# Design review: a nanobody against a DUF4288 domain-containing protein

The target is a DUF4288 domain-containing protein from Pseudomonadota: MTWYVASVIMSIRRKDGRQKNIPVYENFILIEEESCEQAISKVKDMAVEEARIASERLTLNDKPAYMFFEGVRKLIKISNPPNIDLDAVPPVSGTELTYSEYLVKNKKQIKKLVQGKSIKLKYID

The starting nanobody, numbered sequentially along its chain, is: QVQLVQSGGGLVQAGGSLRLSCAASVRSFRFYNMGWYRQAPGKQRELVADIFGLEVSSYADSGKGRFTISRDNAKNTVYLQMNRLKPEDTAVYYCHASKRYNSGGRAWGQGTQVTVSS

Backbone model:
Amino acid sequence: MTWYVASVIMSIRRKDGRQKNIPVYENFILIEEESCEQAISKVKDMAVEEARIASERLTLNDKPAYMFFEGVRKLIKISNPPNIDLDAVPPVSGTELTYSEYLVKNKKQIKKLVQGKSIKLKYID
Amino acid sequence: QVQLVQSGGGLVQAGGSLRLSCAASVRSFRFYNMGWYRQAPGKQRELVADIFGLEVSSYADSGKGRFTISRDNAKNTVYLQMNRLKPEDTAVYYCHASKRYNSGGRAWGQGTQVTVSS
């Protein structure tokens, strides 16, 4: 069993399909698995489910929206999991280390972000 | 481990407003999905509103357009602003917290009674 950190890209999309400055979250998630391939498969399943749960009756600025799993940007093998704070149990698969929030101009740029290509974005948090 | 302490609620006339608050005893509040549920006598607990981040929220149809969920990460607090209250909104309201990606941390607040008189 090996620990990995996955960079999971999620976006908030308007249901009407017309959107500029798409909110994007880069979530850093701990995964424990036997191999890189199994870790990627596991985090993809977790991300799809998280997107599904979050999308129920979702709004963005009072307009109908949904959360979309854009992909795993990066998977990094780590030697030891970090300590977590006093309000959590010891690290498990799914433990979130941190996240960043961005505004990205369009879906094409989000795809480039997932692929590790150069893009411009607005850092929000 | 996660403790949620609710405040607000009480008796209000139909058409009135109330603001519910829920303070969380955590260090990593920004990683928690926060929500409000309610339970009327003889009914199952139902979702009222969830908030994911500062601007991403969801609402049950029963309160859509009248209720607003918000959070203040500096105060580890989530709020439910309830406007144009109806007798049907009478229930015990519960704050709920969970960590994302099914990583645990589930907790419920103690509940607060909201009673809307006609």

All structures and outcomes here are computed predictions, and none comes from an experiment.

## The CDR3 and CDR1 contacts

The Y101->G/S103->R variant is predicted to leave this binder far less able to bind the target. In the starting design, our first reference, binder Y101 lies against target N27, I29, M46, A47, E50 and G94 and hydrogen-bonds to N27. Glycine removes the whole ring, while arginine adds bulk and charge where binder S103 meets target G94. The variant has no reliable bound structure, plausibly for want of the ring, and the reference stays.

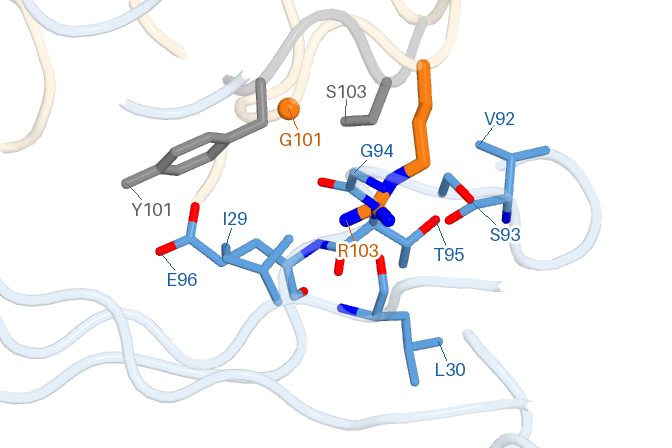
Y101->G/S103->R overlaid on the reference pose near target I29, G94 and E96, with old side chains gray, new ones orange and target residues blue. Each close-up shows one of several predicted models, with close polar atoms joined by dashes; the text follows the consensus of the predictions, so the two can differ.

The expected effect of R100->Y/Y101->F is that binding gets much weaker. Binder R100 rests on target E50 and forms a salt bridge with target E96, an acidic setting that suits arginine. Tyrosine gives up that charge, and phenylalanine at 101 lacks a hydroxyl for the bond to target N27. Either loss could be responsible, and neither substitution is kept.

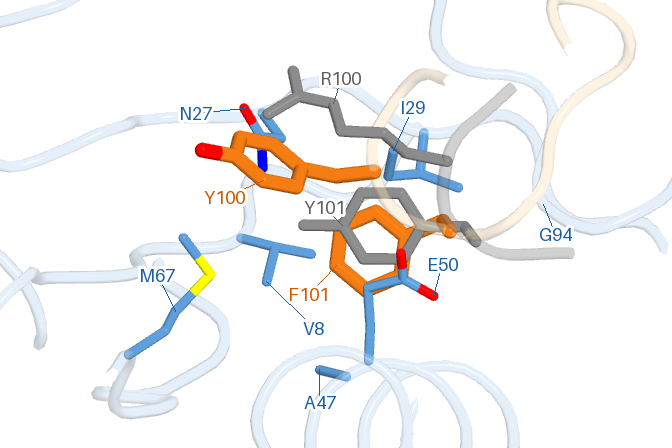
R100->Y/Y101->F among target N27, I29, A47 and E50.

The short version for R30->S/F31->R: much worse predicted binding. In CDR1, binder R30 pairs with target D125 and contacts target Y99, while binder F31 covers target E96 through Y99. Serine is probably too short to replace the arginine, and a flexible cation seems a poor stand-in for the ring. The reference is unchanged.

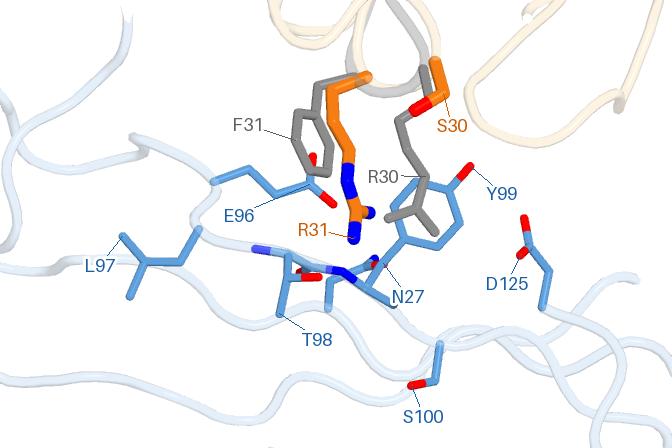
R30->S/F31->R overlaid on the reference pose beside target E96 to Y99 and D125.

## The CDR2 strand and the other loops

The S57->Q/Y59->Q variant is modelled as far less able to bind, and is dropped. Binder S57 and Y59 use their backbones to hydrogen-bond with target T59 and R57, respectively. Glutamine has the same backbone groups, so these contacts do not explain the loss.

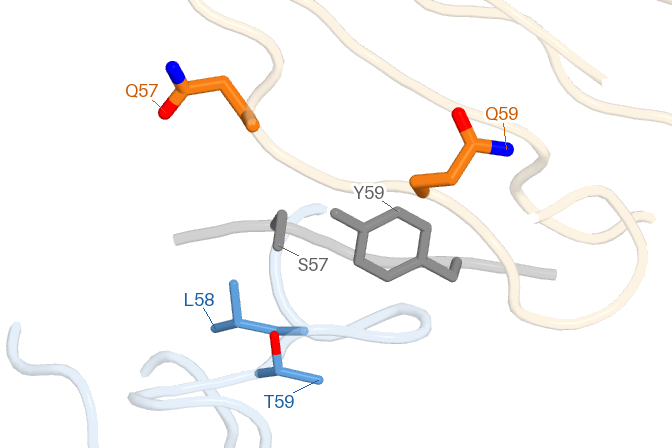
S57->Q/Y59->Q beside target L58 and T59.

The predicted effect of R27->Q/R100->W is much weaker binding. Binder R27 leans on target L86 and bonds through its backbone to target D87, which glutamine could also do. Tryptophan at 100 cannot keep the salt bridge to target E96. Both substitutions remove positive charge near acidic target residues, which may be the cost, and both are discarded.

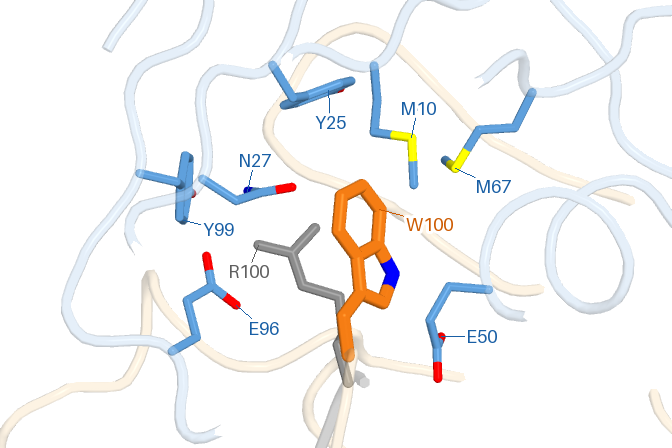
R100->W among target Y25, N27, E50 and E96.

For N33->M/Y59->F, the prediction in short is much worse binding, so the reference holds. Methionine lacks the amide with which binder N33 hydrogen-bonds to target E50. Phenylalanine at 59 loses only a hydroxyl and could still offer its backbone to target R57. Suspicion therefore falls on methionine, though it is not tested alone.

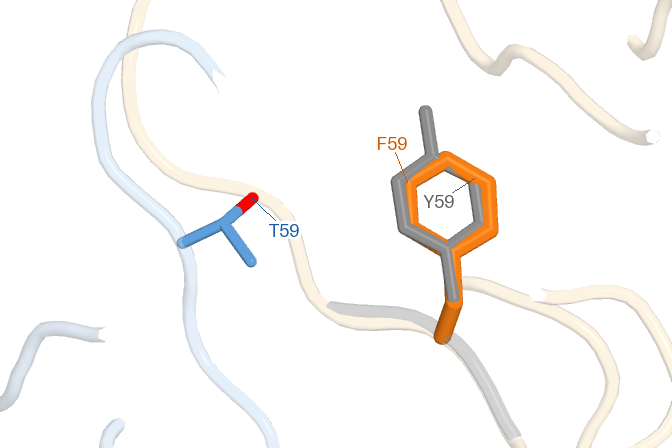
Y59->F overlaid on the reference pose next to target T59.

The F52->I/Y59->K variant is expected to leave the binder far less able to bind. Binder F52 touches target A54 in a helix, and the shorter, branched isoleucine may fit that space poorly. Lysine at 59 trades a ring for a charge beside the backbone bond to target R57. The two effects cannot be separated, and neither substitution goes forward.

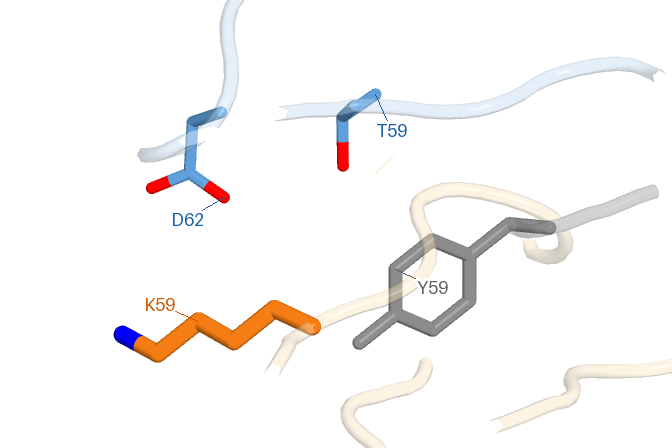
Y59->K overlaid on the reference pose near target T59 and D62.

## The CDR2 tip and the acidic patch facing CDR3

The computed effect of L54->W/V56->W is that binding gets stronger. Binder L54 has no lasting contact, whereas W54 reaches target Y25, N27, M67 and Y99 and bonds through its backbone to Y25. Binder V56 touches target I12 and L58, while W56 spreads over target I12, P23, Y25 and L60 and hydrogen-bonds to Y25. The larger rings appear to cover this mostly hydrophobic surface more fully. Both enter the new reference.

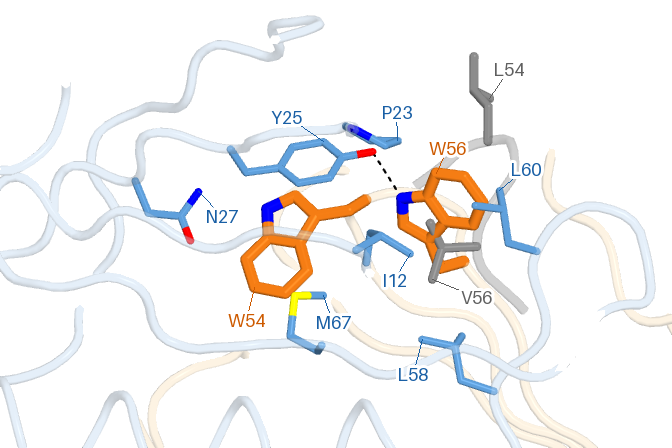
L54->W/V56->W against target I12, P23, Y25, L60 and M67.

The short version for R30->Y/R100->Y: binding is expected to be much worse. In the current reference, binder R30 simply rests on target Y99, and binder R100 still pairs with target E96. Tyrosines offer surface for packing but no charge, so the lost salt bridge is a plausible cause. The pair is set aside.

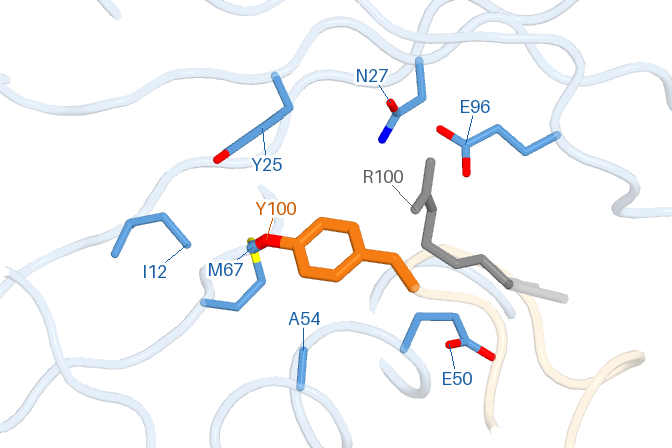
R100->Y among target Y25, N27, E50 and E96.

The S58->I/S103->G variant is predicted to be far less able to bind, and is not kept. Binder S58 hydrogen-bonds to the backbone of target E56 and sits against target R57. Isoleucine puts nonpolar bulk in place of its hydroxyl, while glycine at 103 removes the side chain beside target G94. Small polar residues may suit these target loops better.

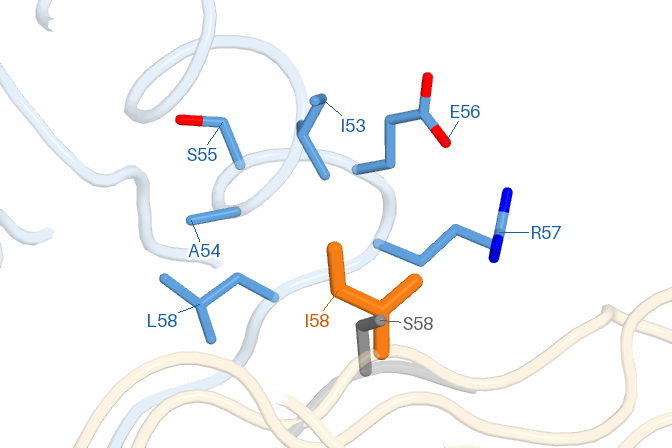
S58->I overlaid on the reference pose beside target E56, R57 and L58.

With W54->N/R100->K, modelled binding gets much weaker, and the reference stands. Asparagine gives up the ring lying on target Y25 and M67. Lysine keeps the charge facing target E96 but lacks arginine's flat, hydrogen-bonding head group. That shape may matter, although the accompanying substitution prevents a firm conclusion.

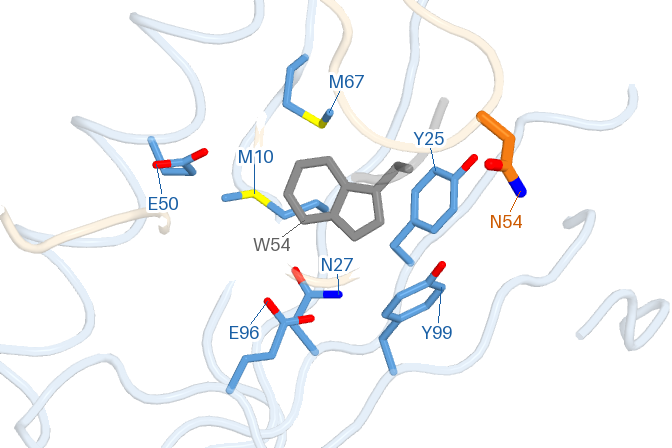
W54->N overlaid on the reference pose near target Y25, N27, M67 and Y99.

In brief, Y59->E/R100->Y gives much worse predicted binding. Tyrosine again removes the salt bridge to target E96, and glutamate adds an acid at a position that bonds to target R57 through its backbone. The shift toward negative charge may be unwelcome at a site rich in acids. Neither substitution is retained.

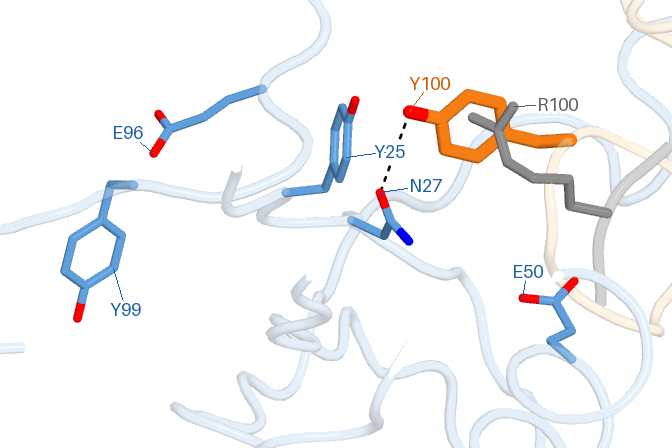
R100->Y near target E50, E96 and Y99.

The G53->D/R100->Y variant is computed to leave the binder far less able to bind, and is also dropped. Binder G53 only grazes target Y99. Aspartate adds a charged side chain and restricts the CDR2 backbone, which could compound the loss of binder R100's pairing with target E96.

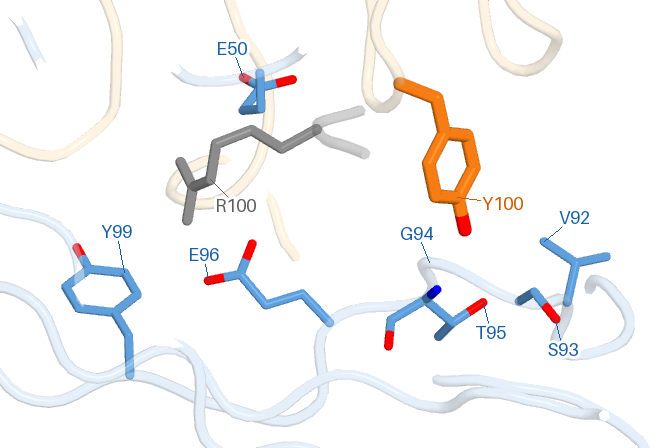
R100->Y overlaid on the reference pose beside target E50, G94 and E96.

## CDR2 from tip to strand, with neighbouring contacts

The expected effect of F31->Y/G53->E is much weaker binding. Tyrosine adds a hydroxyl where binder F31 lies along target E96 to Y99, and glutamate brings bulk and charge close to that same Y99. Crowding at either position is possible, but there is no dependable bound structure to show it. The reference remains.

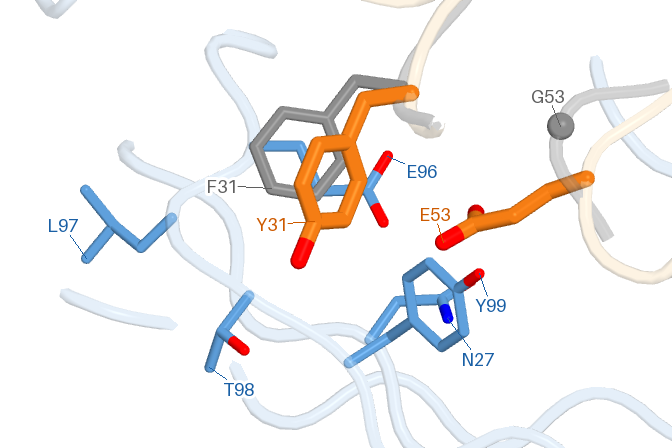
F31->Y/G53->E overlaid on the reference pose along target E96 to Y99.

The short version for W56->E/S58->R: far worse binding in the prediction. Glutamate puts a charge where binder W56 covers target I12, Y25 and L60, probably a poor match for that nonpolar surface. Arginine replaces the small serine bonded to target E56 and may be repelled by target R57. Both are discarded.

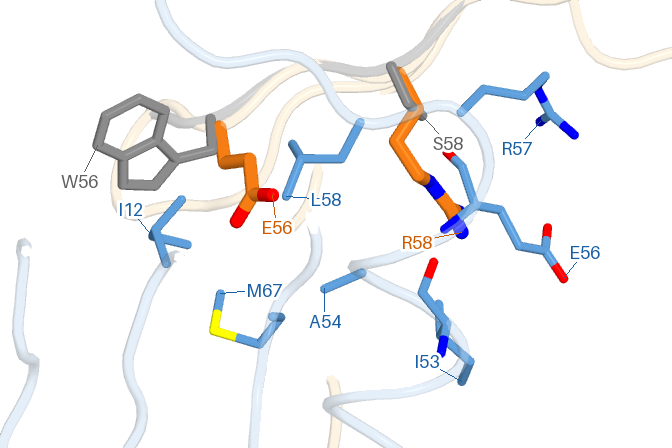
W56->E/S58->R overlaid on the reference pose near target I12, E56, R57 and L58.

The G53->Y/W54->M variant is predicted to be far less able to bind, leaving the reference in place. Tyrosine introduces a large ring where glycine just brushes target Y99, and methionine replaces the broad ring on target Y25 and M67 with a flexible chain. Every variant that replaces G53 fares badly, suggesting that the loop needs its small size or flexibility.

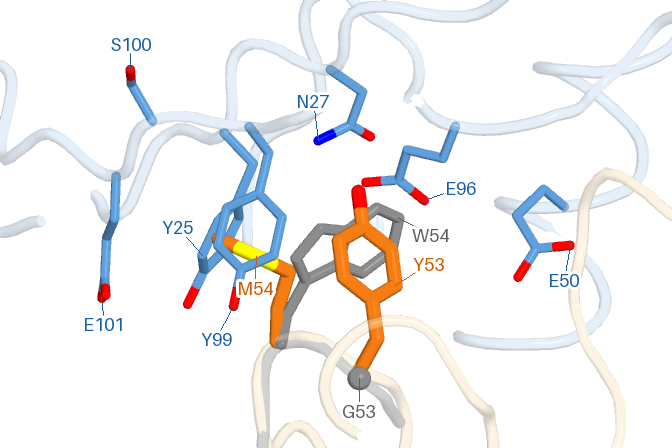
G53->Y/W54->M overlaid on the reference pose near target Y25, N27 and Y99.

The predicted effect of W54->Y/Y59->F is that binding gets stronger, and this variant becomes the reference. Binder Y54 makes no persistent target contact, so the contacts of W54 appear dispensable. Binder F59 bonds backbone to backbone with target R57.

Elsewhere, binder R30 gains a backbone bond to target Y99 and recovers its salt bridge with target D125, while binder F52 moves from target A54 to Y99. Binder N33 loses its bond to target E50, and binder S58 no longer rests on target R57. The gain may come from this wider resettling, and cannot be assigned to either substitution alone.

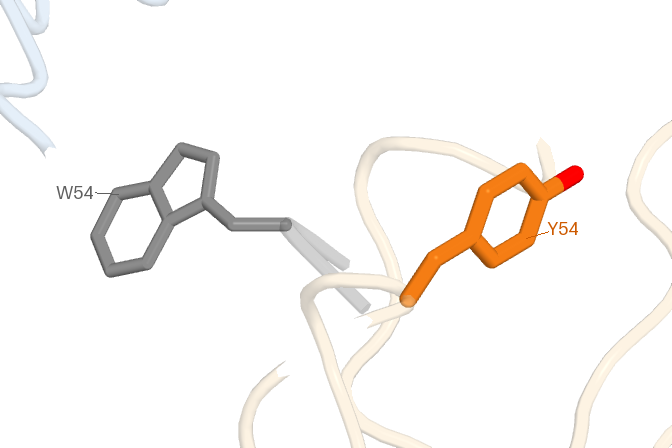
W54->Y with the previous binder overlaid on the new pose, and no target residue near enough to be drawn.

For F59->P/N102->Y, the short version is much worse predicted binding. Proline has no backbone NH, and P59 only skims target R57 and T59 where F59 makes a hydrogen bond. The bonds from binder E55 to target N61 and from binder S58 to target E56 also vanish, suggesting that the strand pairing loosens. Binder Y102 reaches target G94, where N102 has no stable contact, and binder K99 gains a salt bridge to target D87. These additions apparently do not compensate, and the variant is dropped.

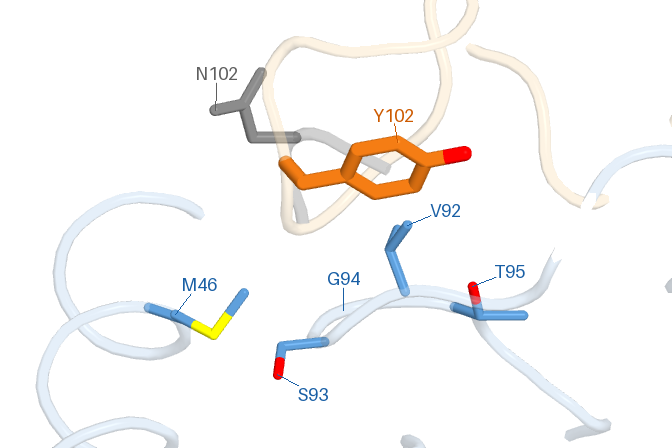
N102->Y near target M46 and V92 to T95.

## The interface as a whole

The best design carries L54->Y/V56->W/Y59->F. It is predicted to bind far better than the starting nanobody, with moderate confidence in the modelled interface.

Its sequence is: QVQLVQSGGGLVQAGGSLRLSCAASVRSFRFYNMGWYRQAPGKQRELVADIFGYEWSSFADSGKGRFTISRDNAKNTVYLQMNRLKPEDTAVYYCHASKRYNSGGRAWGQGTQVTVSS

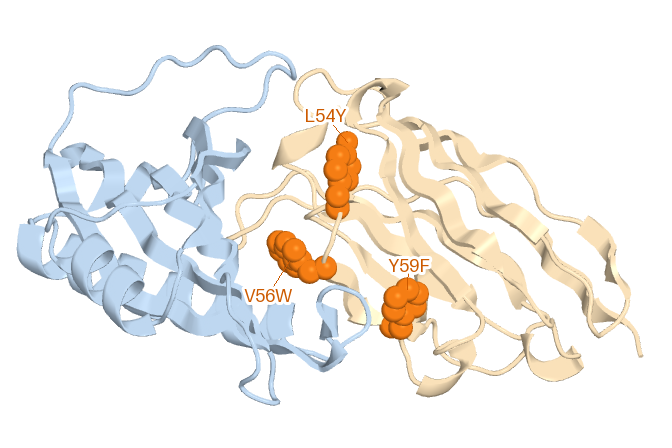
The final complex, with the target pale blue, the binder pale orange and the side chains that differ from the start as orange spheres.

The predictions favor a large aromatic residue at binder position 56, where tryptophan covers target I12, Y25, L58, L60 and M67. They also favor an intact CDR2 backbone pairing, from binder E55, S57 and F59 to target N61, T59 and R57. Phenylalanine or tyrosine suits position 59. Position 54 accepts tryptophan or tyrosine and need not touch the target.

In CDR3, the favored binder keeps R100 against target E50 and E96, and Y101 on the patch around target N27, I29 and M46. In CDR1, it keeps R30 for target D125 and F31 along target E96 to Y99. Small residues remain at binder G53, S58 and S103.

The predictions argue against replacing R100, even with lysine, removing the ring or hydroxyl of Y101, placing charge at 31 or 56, enlarging 53 or 58, and putting proline in the paired strand. Because every variant changes two positions together, each of these preferences is an inference.